# Nanobody designs against a FeoA-like protein

The target was the ferrous iron transporter FeoA-like domain-containing protein.

Target sequence: MLSRSSDAVPLPLTDPSRPVVCVKVVAGHRLRQRLADLGIVPGTELNVVRPHAPGGPLVVEVRGSRLALGQGMAHGILVVPADTDGS

Starting nanobody, numbered sequentially along the chain: QVQLQESGGGLVQPGGSLRLSCIASGRTSSISIMGWFRQVPGKERTFVSGIDLGGGITYYVNSVKGRFTISRDRAKNTVYLQMNSLKPEDTAVYYCAAYDSATDEIYWGQGTQVTVSS

Predicted structure:
């Protein structure tokens, strides 16, 4: 069993060149539900596809789709490296 | 661009406390999240705690929850890590990190040594 929560990092502070897995969403109910509707829940694999243009949103790829995340949304997504992928 | 300077490290007995400070200077207007990492020789740098500078949401790894508190002084561009109930396993070099949302870059300080030893 892999301990995921002890190593989790807010998405913007992770290495954008590597895939990561969401382990926790730190957000209020409505934002957490909106992220879930976009496919971002604990267990979701994410790739930072486009770090962003200056002042722009953080872009991630989830299940083959690209999503633009606002800064408040991205900071609340806690991730670990996807080095134990079994998905 | 952005310079980070840590301070507040030192030698302390188990159960003791230290307060780390990180002062950001330079072009800091796009820094959106700051945090602390720590590194033990021969191991990778690991996340400890972070703070969202917009909304003030704080983040902690489980091993420090309840013992460490991250905070900020927005007027001084300074982030603090209050470390209480320190344990020998907290011994590490602590690095301040800052994420610049305009350039998608992470800036690092030089590190401050924390040693917890009886």
């Amino acid at each position: 069993m892999l301990s995921r929560s002890s190593d989790a990092v807010p998405l913007p502070l992770t290495d954008p060149s590597r895939p990561v897995v969401c382990v926790k969403v730190v957000a209020g109910h409505r934002l957490r539900q909106r992220l879930a509707d976009l496919g971002i829940v604990p267990g979701t694999e994410l790739n930072v596809v486009r770090p962003h243009a200056p002042g722009g949103p953080l872009v991630v790829e989830v299940r083959g789709s690209r999503l633009a995340l606002g800064q408040g949304m991205a900071h609340g997504i806690l991730v670990v490296p996807a080095d134990t992928d079994g998905s | 661009q952005v310079q980070l300077q840590e301070s507040g490290g030192g030698l302390v007995q188990p159960g003791g406390s230290l307060r780390l400070s990180c002062i950001a200077s330079g072009r800091t207007s796009s820094i959106s999240i700051m945090g602390w990492f720590r590194q033990v020789p021969g191991k990778e740098r690991t996340f400890v705690s972070g703070i969202d500078l917009g909304g003030g949401i704080t983040y902690y790894v489980n091993s420090v929850k309840g013992r460490f508190t991250i905070s900020r002084d927005r007027a001084k561009n300074t982030v603090y890590l209050q470390m209480n109930s320190l344990k020998p396993e907290d011994t590490a070099v602590y690095y301040c990190a800052a994420y610049d949302s305009a350039t998608d870059e992470i800036y690092w300080g030089q590190g401050t040594q924390v040693t917890v030893s009886s």

All structures and binding outcomes here were predicted from modelled interfaces, and none was measured.

## A102S and I106D

Both mutations made CDR3 more polar. The starting design, the first incumbent, had no reliable pose from which to read contacts. As I read the prediction, the pair was a loss for binding. The variant had no reliable pose either, so contacts offered no explanation.

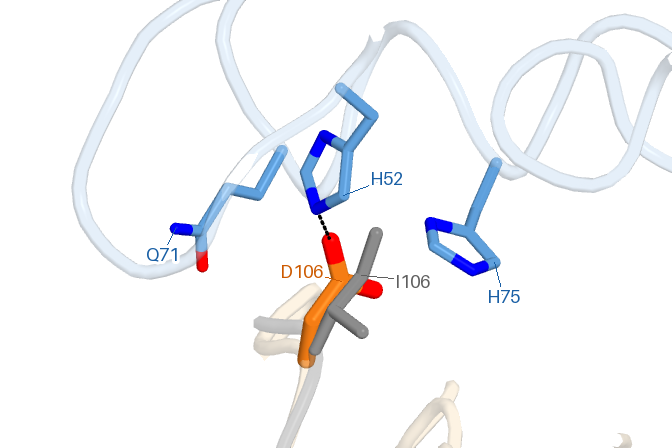
I106D near target His52, Gln71 and His75, with the old binder overlaid on the new pose (old side chain gray, new orange, target residues blue). These views use one predicted model apiece and draw its polar contacts as dashes; only those that persist from model to model count as bonds in the text.

## I33L and G55S

These altered CDR1 Ile33 and CDR2 Gly55, neither of which had assignable contacts. Predicted binding stayed about the same, and the incumbent remained. Leu33 did settle against the target's Pro10, Pro12, Leu13 and His75, while Ser55 found no lasting partner.

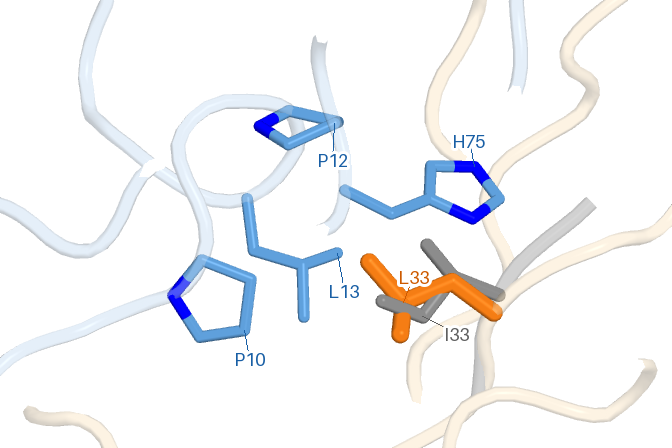
I33L with target Pro10, Pro12, Leu13 and His75.

## D104N and E105R

Two acidic CDR3 residues, also without assignable contacts, were replaced. With both mutations applied, predicted binding rose sharply, and this design became the incumbent. Asn104 made a backbone hydrogen bond to target Arg50, and Arg105 had no persistent contact. Removing negative charge may have helped the loop settle, but neither mutation was tested alone.

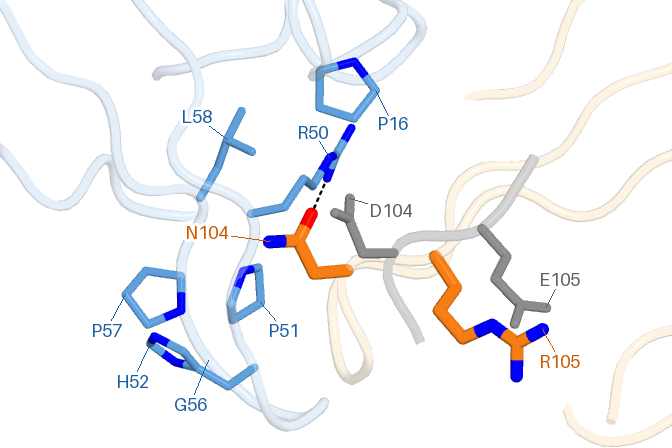
D104N and E105R with target Arg50, Pro51, Gly56, Pro57 and Leu58.

## I33Y, Y59I and Y99T

Binder Ile33 had touched target Pro10 and Leu13, and Tyr99 in CDR3 had touched Pro12. Tyr59 in CDR2 had lain against target Pro10, Val26 and Leu78 and hydrogen-bonded to the His75 backbone. The set was predicted to fall far short of the incumbent. No dependable pose remained, perhaps because three nonpolar contacts were reshaped at once.

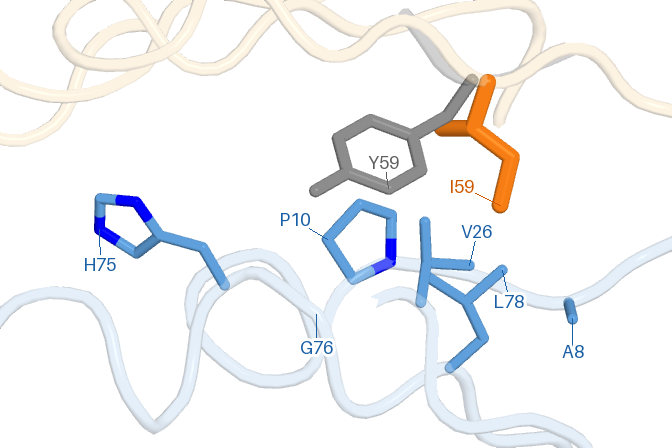
Y59I overlaid on the earlier design's pose, with target Pro10, Val26, His75 and Leu78.

## Y59G and Y99A

The same binder tyrosines, one over the target's Pro10 patch and one on Pro12, were cut back. To my eye, this was a large loss for predicted binding. The model no longer placed the binder with confidence. Glycine and alanine presumably could not replace the broad surfaces that aromatic rings offer to prolines.

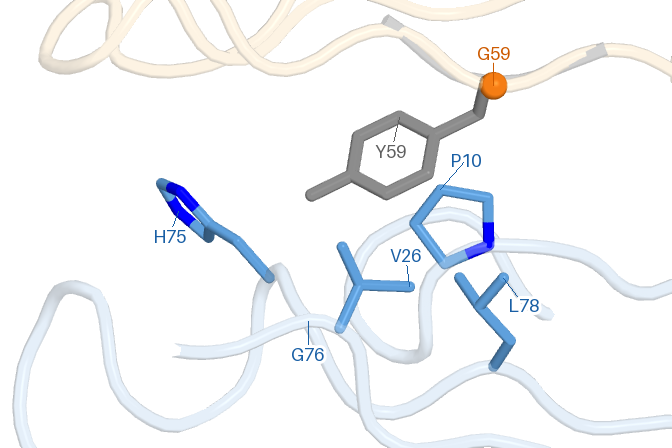
Y59G overlaid on the earlier design's pose, with target Pro10, Val26, His75 and Leu78.

## S32I, Y59I and I106L

Binder Ser32 in CDR1 and Tyr59 had both hydrogen-bonded to target His75, and Ile106 had rested on Leu13. For this variant, modelled binding deteriorated severely. The pose became uncertain. Removing two hydroxyls aimed at His75 may have contributed, though the effect of Leu106 could not be separated.

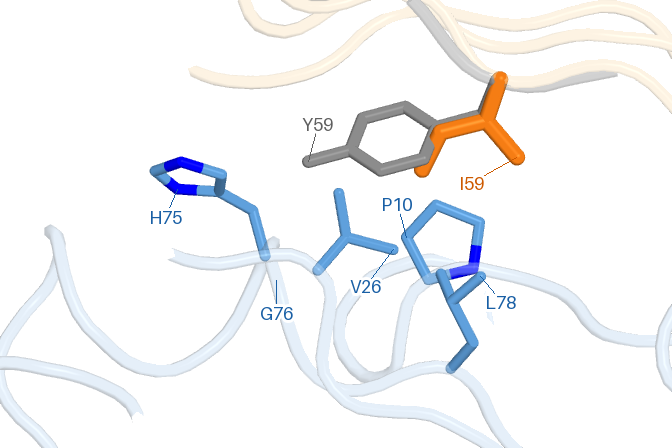
Y59I with target Pro10, Val26, His75 and Leu78.

## I33A and I106N

Both binder isoleucines had contacted target Leu13, and Ile33 had also reached Pro10. With these mutations, expected binding dropped steeply. No reliable pose emerged. One small and one polar replacement probably left Leu13 without enough hydrophobic cover.

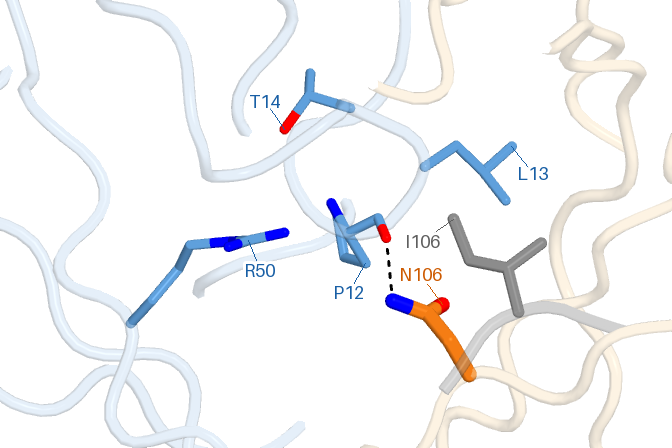
I106N with target Pro12, Leu13, Thr14 and Arg50.

## S32P and N104Q

Binder Ser32 had hydrogen-bonded to target His75, and Asn104 had made its backbone bond to Arg50. The pair roughly matched the incumbent in predicted binding and was not kept. Pro32 leaned on His75 instead. Gln104 touched target Pro51 and Leu58 and hydrogen-bonded to the Gly56 and Pro57 backbone, while binder Ile106 gained target Thr14. The new contacts may simply have offset the lost ones.

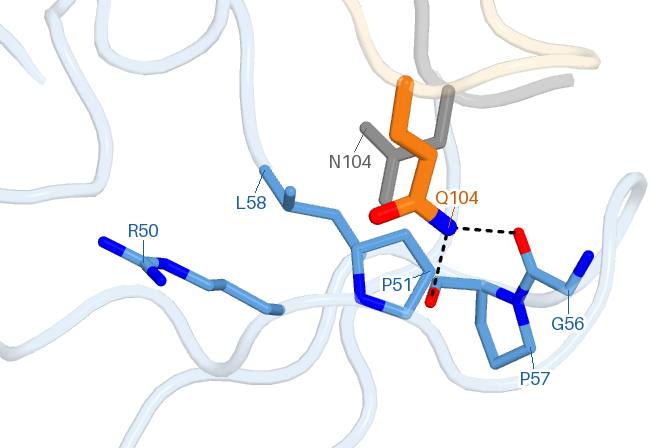
N104Q with target Arg50, Pro51, Gly56, Pro57 and Leu58.

## Y59R, S101T and I106V

Besides Tyr59 on its nonpolar patch, this design changed CDR3 Ser101, which had touched target Gln71, and Ile106, which had touched Leu13. I read the result as a predicted loss for binding. Thr101 and Val106 kept those partners, and framework Phe37 gained target Val9. Arg59 retained the His75 backbone bond but lost Pro10, Val26 and Leu78, suggesting that the bond alone could not substitute for the ring.

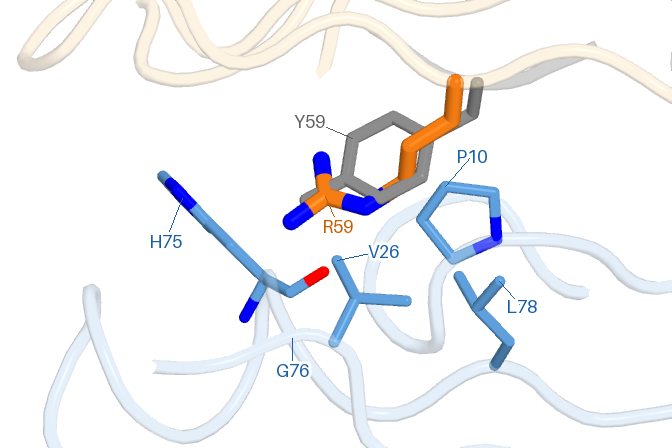
Y59R with target Pro10, Val26, His75 and Leu78.

## T103I and I106Y

In CDR3, Thr103 had contacted target Pro54, and Ile106 had contacted Leu13. This variant's predicted binding deteriorated greatly. It had no trustworthy pose. Tyrosine may have been too bulky beside Leu13, but Ile103 could also have been responsible.

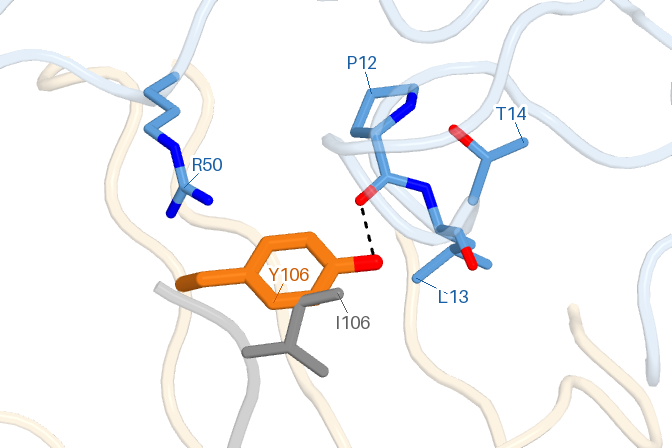
I106Y with target Pro12, Leu13, Thr14 and Arg50.

## I33L and M34V

Binder Ile33 had touched target Pro10 and Leu13, while its CDR1 neighbour Met34 had no lasting target contact. Once both were mutated, predicted binding went up, making this the incumbent. Leu33 gave up Pro10, kept Leu13 and added Pro12 and His75; Val34 stayed off the interface. Leucine's branching may have fitted better, although I33L had brought no gain alongside G55S, so Val34 or the altered CDR3 may have mattered.

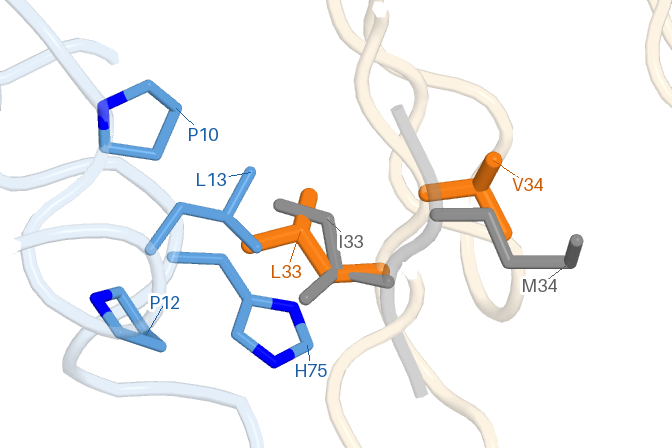
I33L and M34V with target Pro10, Pro12, Leu13 and His75.

## D52A and Y59I

CDR2 Asp52 had touched and hydrogen-bonded to target His75. Tyr59 had by then added target Gly76 to its contacts. In the prediction, the pair underperformed the incumbent. Ala52 still touched His75, and Ile59 reached only Pro10 and Leu78. Both hydrogen bonds vanished, a likely cost, as did the contacts of binder Val61 with target Asp7 and binder Asn62 with target Ser6.

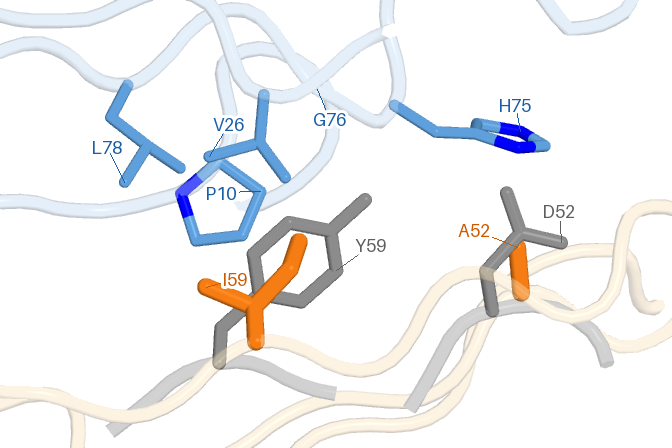
Y59I and D52A with target Pro10, Val26, His75, Gly76 and Leu78.

## L33G and G35H

In CDR1, Leu33 had bridged target Pro12, Leu13 and His75, and Gly35 had only grazed Leu13. As I saw it, the pair was a major loss for modelled binding. The binder could not be placed reliably. Glycine probably left a gap at 33, and histidine may have crowded position 35.

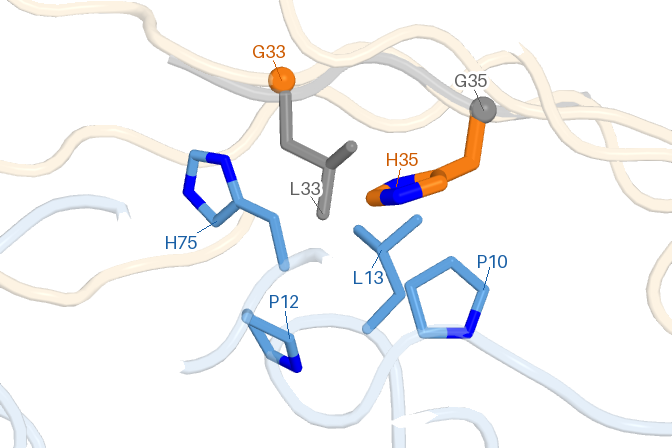
L33G and G35H overlaid on the earlier design's pose, with target Pro10, Pro12, Leu13 and His75.

## D52E and S101D

Binder Asp52 had hydrogen-bonded to target His75, and Ser101 had sat against Gln71. For this variant, predicted binding weakened. Glu52 touched His75 without the bond, perhaps because its longer side chain misplaced the carboxylate. Asp101 gained a hydrogen bond to Gln71, and binder Asn104 regained its backbone bond to target Arg50, but these apparently did not compensate.

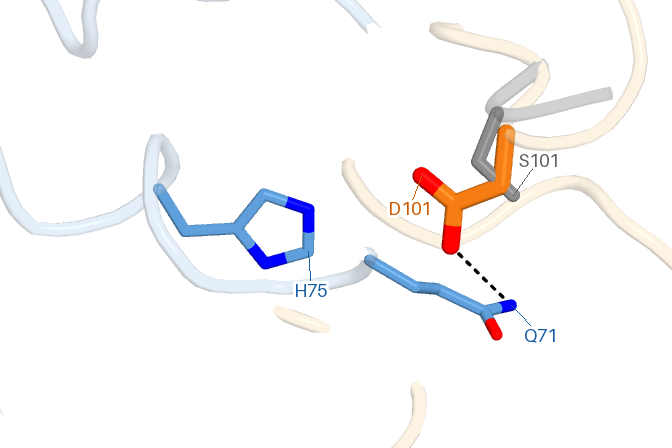
S101D with target Gln71 and His75.

## Y99N and T103E

Binder Tyr99 had rested on target Pro12, and Thr103 had by then just brushed Gly55. With the two mutations, expected binding went down. Asn99 still met Pro12, Glu103 skimmed target Pro51, Pro54 and Gly55, and binder Tyr59 lost target Gly76. A smaller surface on Pro12 or an unpaired charge at 103 may have been the cause.

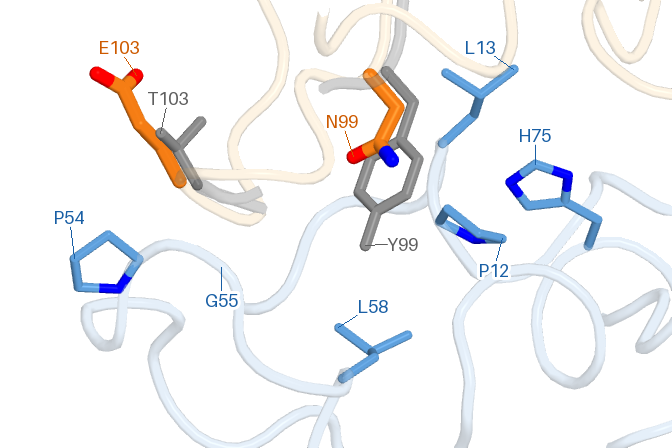
Y99N and T103E with target Pro12, Leu13, Pro54 and Gly55.

## L33D and T103R

Charges replaced binder Leu33, seated on target Pro12, Leu13 and His75, and Thr103, at the edge of Gly55. This set trailed the incumbent badly in predicted binding. No credible pose survived. Burying a carboxylate against proline and leucine would be costly, though Arg103 may have shared the blame.

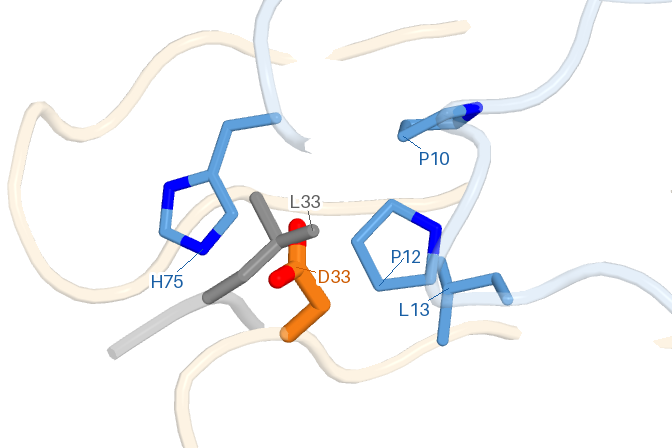
L33D with target Pro10, Pro12, Leu13 and His75.

## S29F, G54I and I106V

Neither CDR1 Ser29 nor CDR2 Gly54 had held a target contact, while Ile106 had touched Leu13. I took the trio as a gain for predicted binding, and it became the incumbent. Ile54 lay against target Gln71 and His75, Val106 kept Leu13, and Phe29 made no lasting contact. Binder Lys65 also no longer sat close to target Lys24. Added packing and reduced repulsion were plausible reasons, but no mutation was isolated.

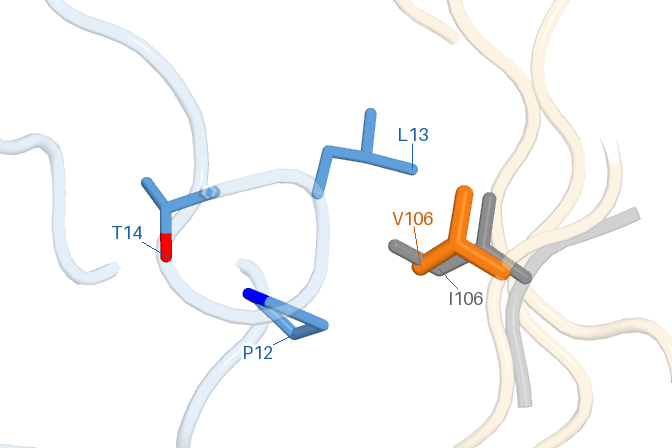
I106V with target Pro12, Leu13 and Thr14.

## The resulting design and the target's preferences

The best design carried S29F, I33L, M34V, G54I, D104N, E105R and I106V. Its predicted binding far exceeded that of the starting nanobody, with moderate confidence in the interface.

Final sequence: QVQLQESGGGLVQPGGSLRLSCIASGRTFSISLVGWFRQVPGKERTFVSGIDLIGGITYYVNSVKGRFTISRDRAKNTVYLQMNSLKPEDTAVYYCAAYDSATNRVYWGQGTQVTVSS

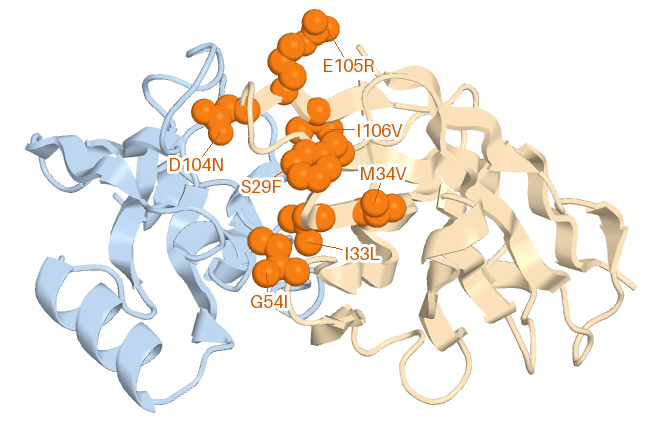
The final complex, with the target pale blue, the binder pale orange and side chains that differ from the start as orange spheres.

The predictions favored hydrophobic cover for the target's Val9, Pro10, Pro12 and Leu13. On the binder, that meant leucine or isoleucine at 33, valine or isoleucine at 106, tyrosine at 99, and framework Phe37 and Phe47. Tyr59 combined a broad nonpolar contact with a hydrogen bond to the target's His75 backbone, and every design that replaced it fared worse.

Target His75 was the other focus, hydrogen-bonded by binder Ser32 and Asp52 and flanked by Leu33 and Ile54, although proline was tolerated at 32 alongside Gln104. At the edges, binder Ser101 bonded to target Gln71, and framework Glu44 formed a salt bridge with target Arg18. A neutral amide at binder position 104, with arginine at 105, suited the target's Pro51 and Leu58 region.

The predictions argued against tiny, charged or aromatic residues at binder position 33, polar or bulky ones at 106, shortening Tyr59 or Tyr99, and changing Asp52. Because mutations always came in groups, these preferences remained inferences.